The target was an ArsR family transcriptional regulator from Acidobacteriota, possibly a single domain of it.

Target sequence (residues unprefixed): MAHAALSLDRFLHAIADPTRRRILCALREKGGCSLDKETGLCASDIEQRVKLAQPTVSHHMRILEKAGVVEAKREGHWRWYRRNEKLIAEMMRGLKGQL

Starting antibody Fv (heavy chain H:, light chain L:, each numbered sequentially): VH: EVQLVESGGGLVQPGGSLRLSCAASGLIDDHDYMSWVRQAPGKGLEWVSVFDDEGKIYNADSVKGRFTISRDNSKNTLYLQMNSLRAEDTAVYYCARINSAFASIVWGQGTTVTVSS VL: DIQMTQSPSSLSASVGDRVTITCRASQSIGRALNWYQQKPGKAPKLLIYAASRLQSGVPSRFSGSGSGTDFTLTISSLQPEDFAIYYCQEDYLENGVPTFGPGTKVDIK

Predicted complex (target, then binder):
């Protein structure tokens, strides 16, 4: 229970910000950096969709990644991000169970 | 936005040593790759040493055991220590920074190393 | 080690021509391939990353395609400023150090 509560708190903190929710919505859409993938975006595509400066995008992606809500993937040197759908579903079920 | 400036090139005799520096004008991100890439006169490009986004170091076989890449985060500076220099090490040496998240690469202007007697 | 080859080694073309340069890797590298342009006395410039992604600020006449072992850079309508040497470069990072191809020189006819 204590570990599950801490994980849920971290998740809720990560998604409480409106900008981070816009990023998560954008990550559901197909992007150019995910050439063989159905979903996922590089930070440059995220920047274009949410229209924020690169340091601000970088800040939000770090928070989402640390919380496990997004995963970074590699294509050579280049990173792209996709949603961790399993974790999101697990955390939403946990939240539902506490309300 | 980040600029890179190399220094420390020059003329050196075979068997000698030289230390190259690459000063960055801005903060280097956790996701940056830092590298040294060289180009001998009239030849193609060669990656010689890499500092990856997890802090791991890789060297090309041509320089392994002789070149050592390092960095000083307090000075935002990358170094290449070159020992046991050979004539075939004569090249322009570029410092390169790869930002993997934003798919960008920045190059310095290059510094020339000449190894001859 | 991954070996990279390019074809042709050089070519001459007129302004307005469609130019195609090929690159082959000695093993599958997925889409971990970049294209660079280099002009005399200058540092290389990234044109294409992840096989087909156009770098910011690069003209749309440049395009990349391919995956696995065979890759192509295309210039749809050659311009006077496109005289340069073009390098492919793998970053599959099997041994942590990327490899450049030998380069393709593009000259005006």
């Amino acid at each position: 229970m204590a570990h599950a509560a801490l994980s849920l708190d971290r998740f809720l903190h990560a998604i409480a910000d409106p900008t981070r929710r816009r990023i998560l919505c954008a990550l559901r859409e197909k992007g150019g950096c995910s050439l063989d993938k159905e979903t996922g975006l590089c930070a440059s595509d995220i920047e274009q969709r949410v229209k924020l400066a690169q340091p601000t995008v970088s800040h939000h992606m770090r928070i989402l990644e640390k919380a496990g809500v997004v995963e970074a993937k590699r294509e050579g040197h280049w990173r792209w991000y996709r949603r961790n759908e399993k974790l999101i579903a697990e955390m939403m079920r946990g939240l539902k169970g506490q309300l | 936005e980040v600029q890179l400036v190399e220094s420390g090139g020059g003329l050196v005799q075979p068997g000698g040593s030289l230390r190259l520096s690459c000063a960055a004008s801005g903060l280097i991100d956790d996701h940056d790759y830092m590298s040294w890439v060289r180009q001998a006169p009239g030849k193609g490009l060669e990656w010689v040493s890499v500092f990856d986004d997890e802090g791991k170091i890789y060297n090309a076989d041509s320089v392994k055991g002789r070149f050592t890449i390092s960095r000083d985060n307090s000075k935002n500076t990358l170094y290449l220590q070159m020992n046991s220099l050979r004539a075939e090490d004569t090249a322009v040496y570029y410092c390169a920074r790869i930002n993997s998240a934003f798919a960008s690469i920045v190059w310095g202007q290059g510094t020339t190393v000449t190894v001859s007697s | 080690d991954i070996q990279m080859t390019q074809s042709p080694s050089s070519l001459s073309a007129s302004v307005g021509d469609r130019v195609t340069i090929t690159c082959r890797a000695s093993q599958s590298i997925g889409r971990a391939l970049n294209w660079y342009q280099q002009k005399p006395g200058k540092a290389p410039k990234l044109l294409i990353y992840a096989a087909s992604r156009l770098q910011s600020g690069v003209p749309s006449r440049f395009s990349g395609s391919g995956s696995g072992t065979d890759f192509t850079l295309t210039i749809s309508s050659l311009q006077p400023e496109d005289f340069a040497i073009y390098y492919c470069q793998e970053d599959y990072l099997e041994n942590g150090v990327p490899t450049f191809g030998p380069g393709t020189k593009v000259d005006i006819k």

All structures and substitution effects were inferred from computational predictions, and none was measured.

## Variant 1

Per the model, H:S100F/H:F102M/L:S52D/L:R53H probably impaired recognition severely relative to the starting design, which remained the working design. In CDR-H3, H:S100 had formed a backbone hydrogen bond with R79, while H:F102 lay against A43, Q54 and V57. In CDR-L2, L:S52 only grazed L35, but L:R53 formed a salt bridge with D45. Losing the aromatic ring or the charge pair could have been costly, although the variant could not be placed reliably on the target.

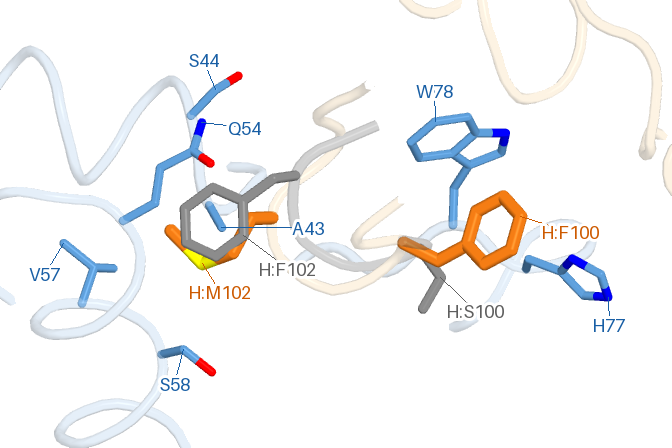
H:F102M and H:S100F near A43, Q54, V57 and W78, with old side chains gray, new ones orange and target residues blue. In every panel, a dashed line is a polar contact in that particular model; the description keeps to bonds found in a majority of the models.

## Variant 2

Following H:D30S/H:N99S/H:S100W/H:F102L, the antibody was predicted to bind far less tightly, and the working design was unchanged. H:D30 and H:N99 had made only marginal contact with R62 and W78, respectively. The more central substitutions put a bulky indole beside R79 and a smaller leucine at the helical patch around V57. Crowding at one and underfilling at the other were plausible, but no dependable complex emerged to show either.

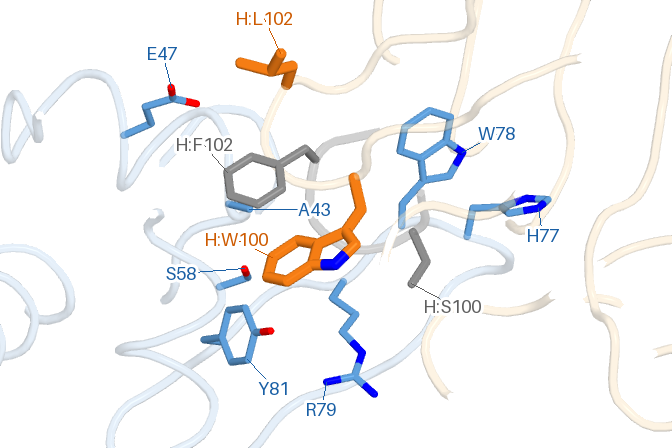
H:S100W and H:F102L near A43, W78, R79 and Y81.

## Variant 3

H:F102Y/L:D91H was evaluated for its effect on binding, and the prediction was strongly unfavorable. Tyrosine added a hydroxyl to the ring that contacted A43 and V57. In CDR-L3, L:D91 had nestled against the G76–H77 loop, hydrogen bonding to the backbone and side chain of H77, an arrangement that a larger, mostly neutral histidine might not reproduce. The binding mode became uncertain, and the pair was discarded.

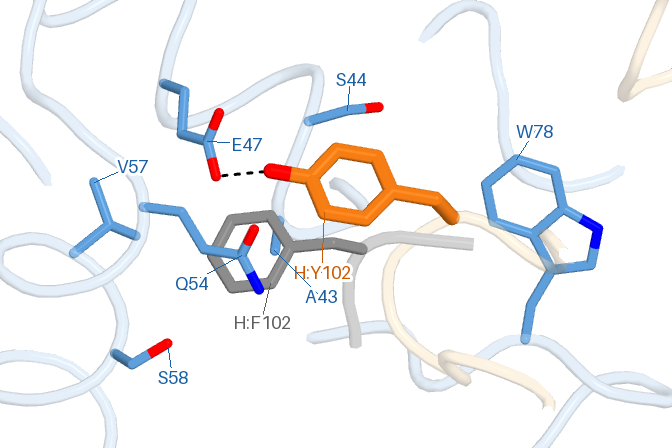
H:F102Y near A43, S44, Q54 and V57.

## Variant 4

Per the model, H:D29E/H:H31Y/H:A101G/L:D91T probably weakened recognition greatly, and it was not retained. In CDR-H1, H:D29 had formed a salt bridge with R62, and H:H31 a hydrogen bond with R79. H:A101 had bonded to A43 through its backbone, which glycine could still do, though with more flexibility. Threonine removed the carboxylate facing H77. Without a trustworthy complex, these effects could not be separated.

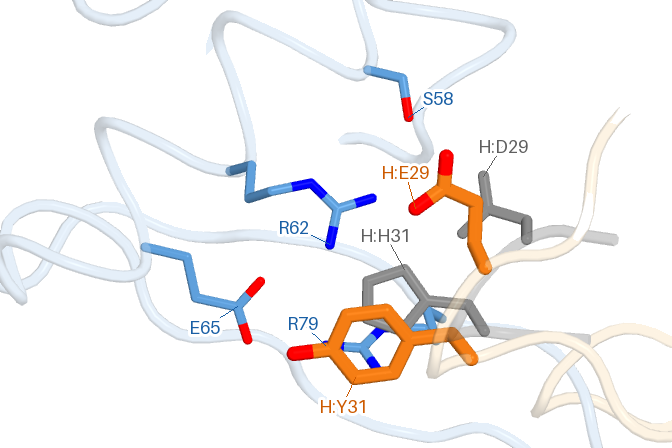
H:H31Y and H:D29E near R62 and R79, overlaid on the earlier design's pose.

## Variant 5

Following H:D29N/H:A103G/L:S52Y/L:R53E, binding was predicted to be weaker, and the starting design was kept. The substitutions neutralized the partner of R62, removed a methyl group resting on W78, added bulk near L35 and reversed the charge facing D45. Repulsion between glutamate and D45 was one possible cause, but the variant's placement was too uncertain to confirm it.

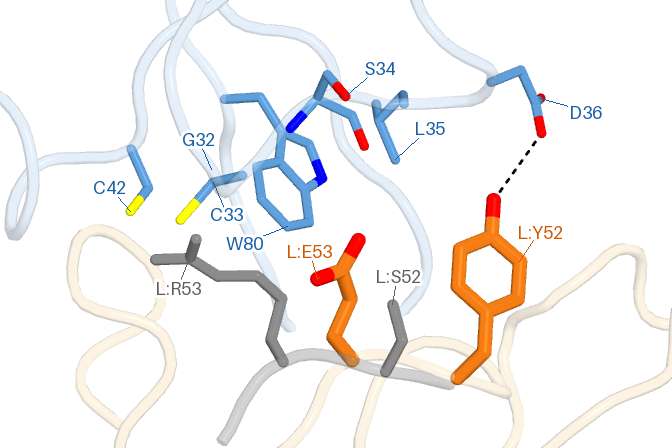
L:R53E and L:S52Y near G32, S34, L35 and D36.

## Variant 6

H:S100A/L:R53S was assessed, and the predicted effect on binding was favorable, making it the working design. H:A100 kept the backbone hydrogen bond with R79 but no longer packed against it, indicating that the bond did not need the serine hydroxyl. L:S53 gave up the D45 salt bridge and only skimmed G32 and L35.

Elsewhere, L:R31 gained contact with D36 and L:Y49 with C33, while the H:H31–R79 hydrogen bond and H:A103–W78 packing were lost. These mixed changes did not clearly explain the gain, but they suggested that the D45 salt bridge was dispensable.

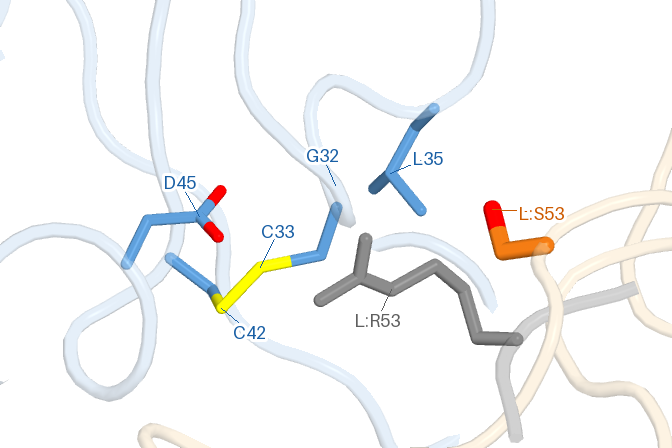
L:R53S near G32, L35 and D45.

## Variant 7

Per the model, H:Y33A/H:D53F/H:I98L/L:D91N probably impaired recognition severely, so the working design stood. All of these positions had engaged the R74–W78 segment. H:Y33 hydrogen bonded to R74 and leaned on H77, H:D53 in CDR-H2 paired with the charge of R74, H:I98 contacted H77 and W78, and L:D91 hydrogen bonded to both. Altering so many partners of one segment may have been too disruptive, and no reliable pose was obtained.

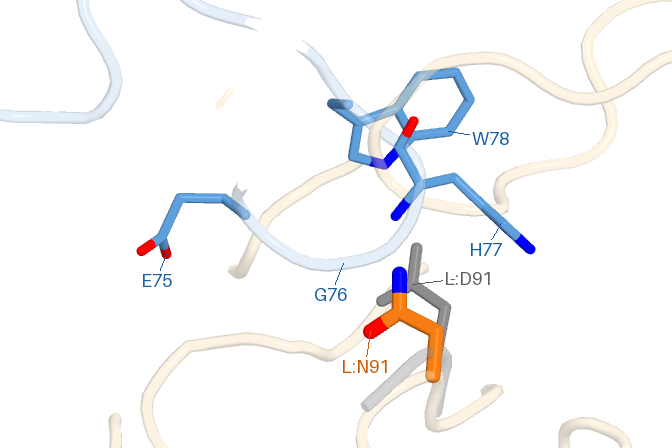
L:D91N near G76, H77 and W78, overlaid on the earlier design's pose.

## Variant 8

Following H:Y33F/H:D53G/H:A100V/H:A103Y, the antibody was expected to bind less tightly, and the variant was set aside. H:V100 kept the backbone bond with R79 and added packing on H77 and R79. H:Y103 reached L35, C42, W78 and R79, where alanine had scarcely met W78. However, H:F33 retained only the H77 contact and H:G53 had no stable partner, so both lost their polar links to R74. That loss may have outweighed the added packing, although the larger side chains could also have fitted poorly.

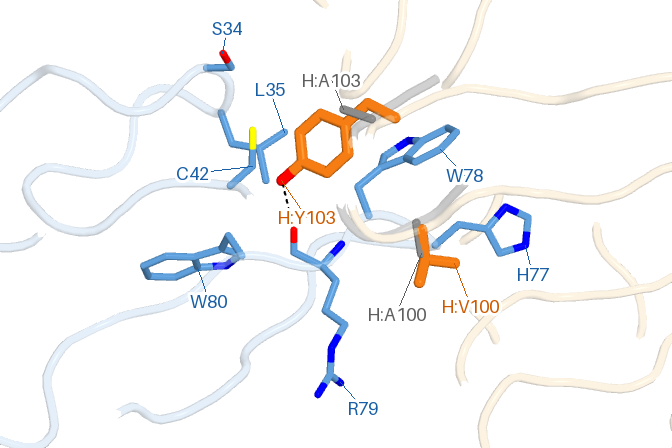
H:A103Y and H:A100V near L35, C42, H77, W78 and R79.

## Variant 9

H:F102L/L:R31K was evaluated, and the computed effect on binding was strongly unfavorable, leaving the working design in place. H:F102 had spanned A43, S44, E47, Q54 and V57, a surface that leucine would probably cover less fully. In CDR-L1, L:R31 had contacted E75 and formed a salt bridge with D36. Lysine kept the charge but lacked the broad guanidinium group. Neither conservative substitution could be blamed alone, and the new contacts were unresolved.

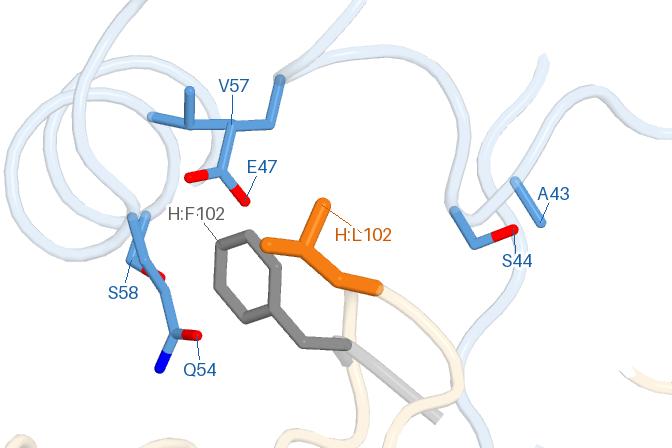
H:F102L near A43, S44, E47, Q54 and V57.

## Variant 10

Per the model, L:A32D probably enhanced recognition, and it was carried into the working design. The CDR-L1 alanine had lain at the edge of contact with G76, whereas aspartate packed against E75 despite their like charges. H:H31 and H:A103 regained packing on R79 and W78, and L:S53 acquired a hydrogen bond to the S34 backbone. The L:R31–E75 and L:Y49–C33 contacts were lost, as was the bond from L:D91 to the H77 side chain. The benefit belonged to this single substitution and may have reflected a better overall seating, since local charge did not explain it.

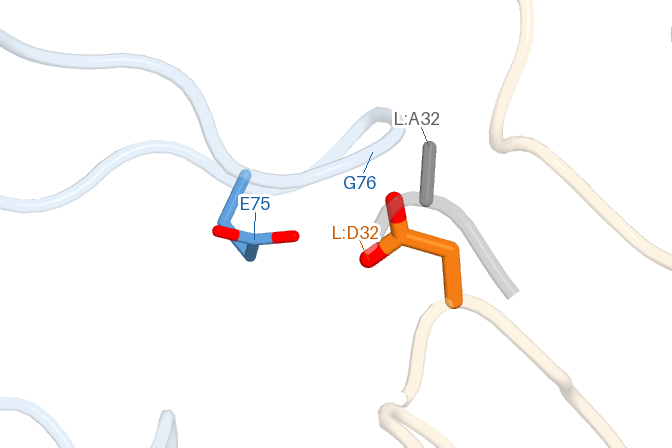
L:A32D near E75 and G76.

## Variant 11

Following L:D91T, binding was predicted to be far weaker, and the aspartate was kept. L:D91 had packed on G76 and H77 while hydrogen bonding to the H77 backbone and to W78. With the shorter, branched, neutral threonine, the model found no convincing complex. This isolated substitution suggested that the carboxylate anchored the target loop, consistent with the poor predictions for the earlier variants carrying histidine, threonine or asparagine here.

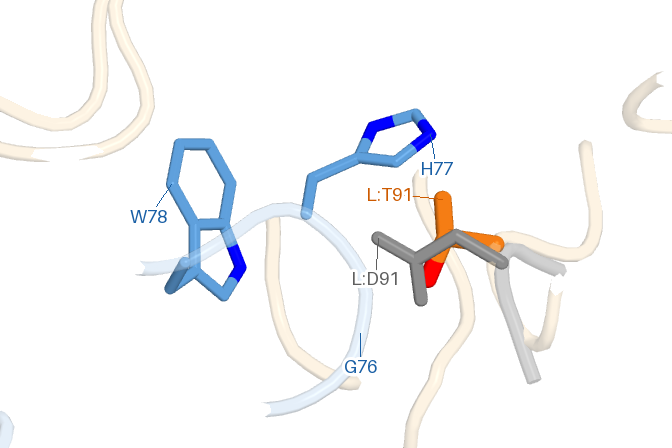
L:D91T near G76, H77 and W78.

## Variant 12

H:A101Q/H:A103P/L:Y49N/L:S53R was evaluated for its effect on binding, and the prediction was favorable, so all four substitutions entered the working design. H:Q101 exchanged the backbone bond with A43 for packing on A43 and S58 and hydrogen bonds to S58 and Y81. H:P103 added C42 to the existing W78 contact and may have stiffened CDR-H3.

In the framework, L:N49 stayed against W78 but relinquished S34 and L35. The restored L:R53 contacted both and hydrogen bonded to S34, without re-forming its D45 salt bridge. The H:D29–R62 salt bridge and H:F102–E47 contact were lost. The reach of the glutamine amide was a plausible contributor, but no substitution was tested alone.

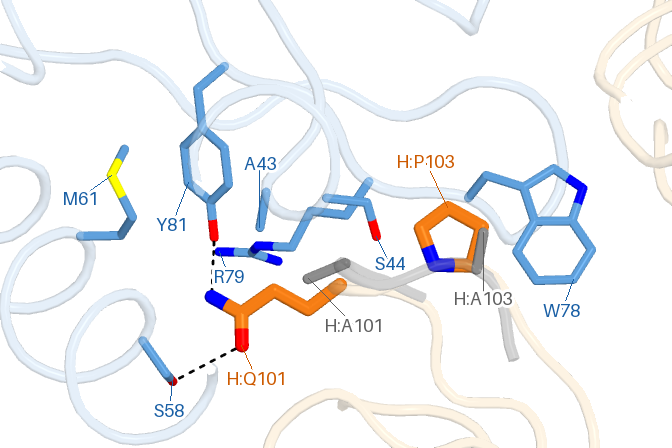
H:A101Q and H:A103P near A43, S58, W78 and Y81.

## Variant 13

Per the model, H:D30W/H:F102L probably reduced recognition greatly, and it was not adopted. H:D30 had been peripheral, just reaching R62, whereas H:F102 sat against A43, S44, Q54 and V57. No credible pose was found. Leucine had now accompanied a large predicted loss in three different combinations, which implicated removal of the ring, though a cost from tryptophan could not be excluded.

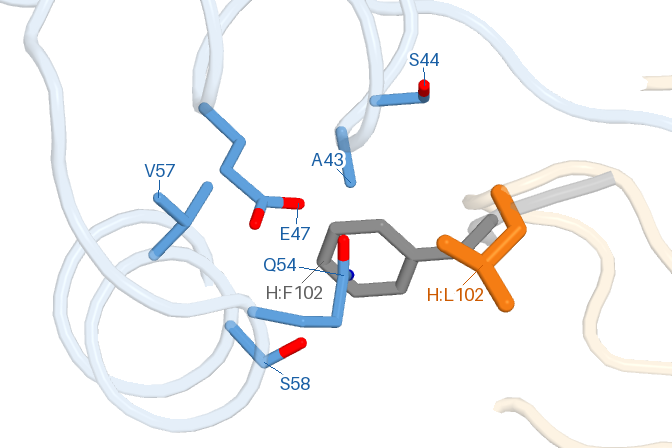
H:F102L near A43, S44, Q54 and V57.

## Variant 14

Following H:F102K/L:D32F, the antibody was predicted to bind much less tightly, and the working design was retained. Lysine brought a flexible, charged side chain to the partly nonpolar patch at A43 and V57. L:D32 had by now contacted E75 and G76 and hydrogen bonded to the G76 backbone, which a phenyl side chain could not do. Either change might have accounted for the poorly defined complex.

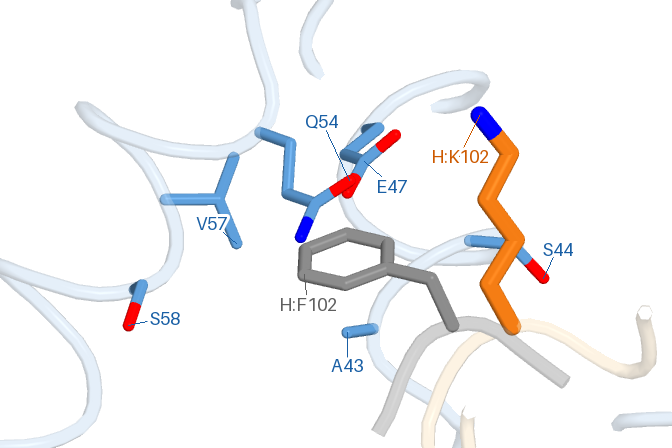
H:F102K near A43, E47, Q54 and V57.

## Variant 15

H:Y33R/H:P103T was assessed, and the predicted effect on binding was strongly unfavorable, so it was rejected. H:Y33 had rested on H77, and arginine would have placed a positive charge near R74. Threonine replaced the compact proline ring lying against C42 and W78. Repulsion or looser packing was conceivable, but the pose was too doubtful to distinguish them.

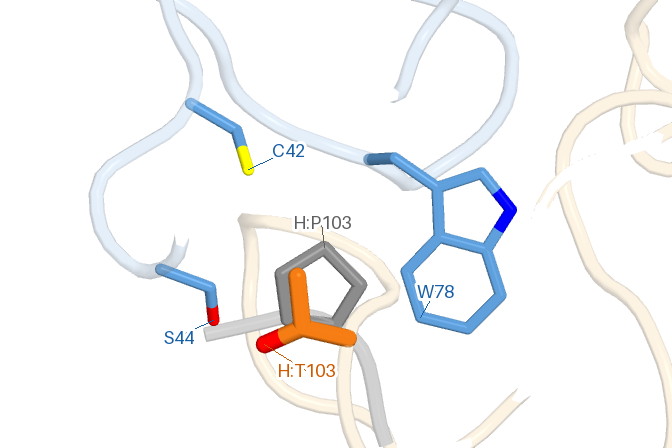
H:P103T near C42, S44 and W78, overlaid on the earlier design's pose.

## Final design and preferences of the target

Variant 12 was the best design overall, with a confidently modelled interface and much better predicted binding than the start. It carried H:S100A/H:A101Q/H:A103P/L:A32D/L:Y49N, with L:R53 back at its original identity.

Final sequence: VH: EVQLVESGGGLVQPGGSLRLSCAASGLIDDHDYMSWVRQAPGKGLEWVSVFDDEGKIYNADSVKGRFTISRDNSKNTLYLQMNSLRAEDTAVYYCARINAQFPSIVWGQGTTVTVSS VL: DIQMTQSPSSLSASVGDRVTITCRASQSIGRDLNWYQQKPGKAPKLLINAASRLQSGVPSRFSGSGSGTDFTLTISSLQPEDFAIYYCQEDYLENGVPTFGPGTKVDIK

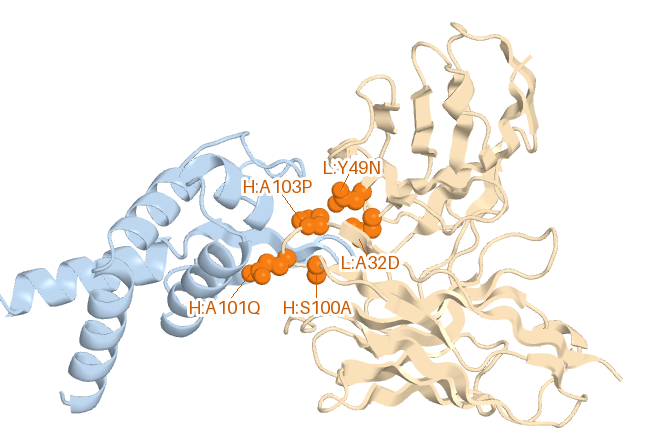
The final complex, with the target pale blue, the binder pale orange and side chains that differ from the start shown as orange spheres.

The predictions favored a binder that enclosed the R74–R79 segment. The best-isolated preferences were aspartate at L:91, bonded to H77 and W78, and aspartate over alanine at L:32, beside E75 and G76. H:Y33 and L:P98 covered H77, while H:I98, H:P103, L:N34, L:L46 and L:N49 surrounded W78. The acidic H:D53 and H:E54 paired with R74, and L:R31 with D36.

In CDR-H3, the favored arrangement was a small residue at H:100 bonded to the R79 backbone, glutamine at H:101 reaching S58 and Y81, phenylalanine at H:102 against A43, Q54 and V57, and a compact residue at H:103. These preferences came from combined substitutions and were less certain.

The salt bridges to D45 and R62 appeared expendable. The predictions argued most directly against replacing L:D91 and consistently against replacing H:F102, even conservatively. More tentatively, they disfavored aromatic bulk at H:100 and removal of the polar partners of R74.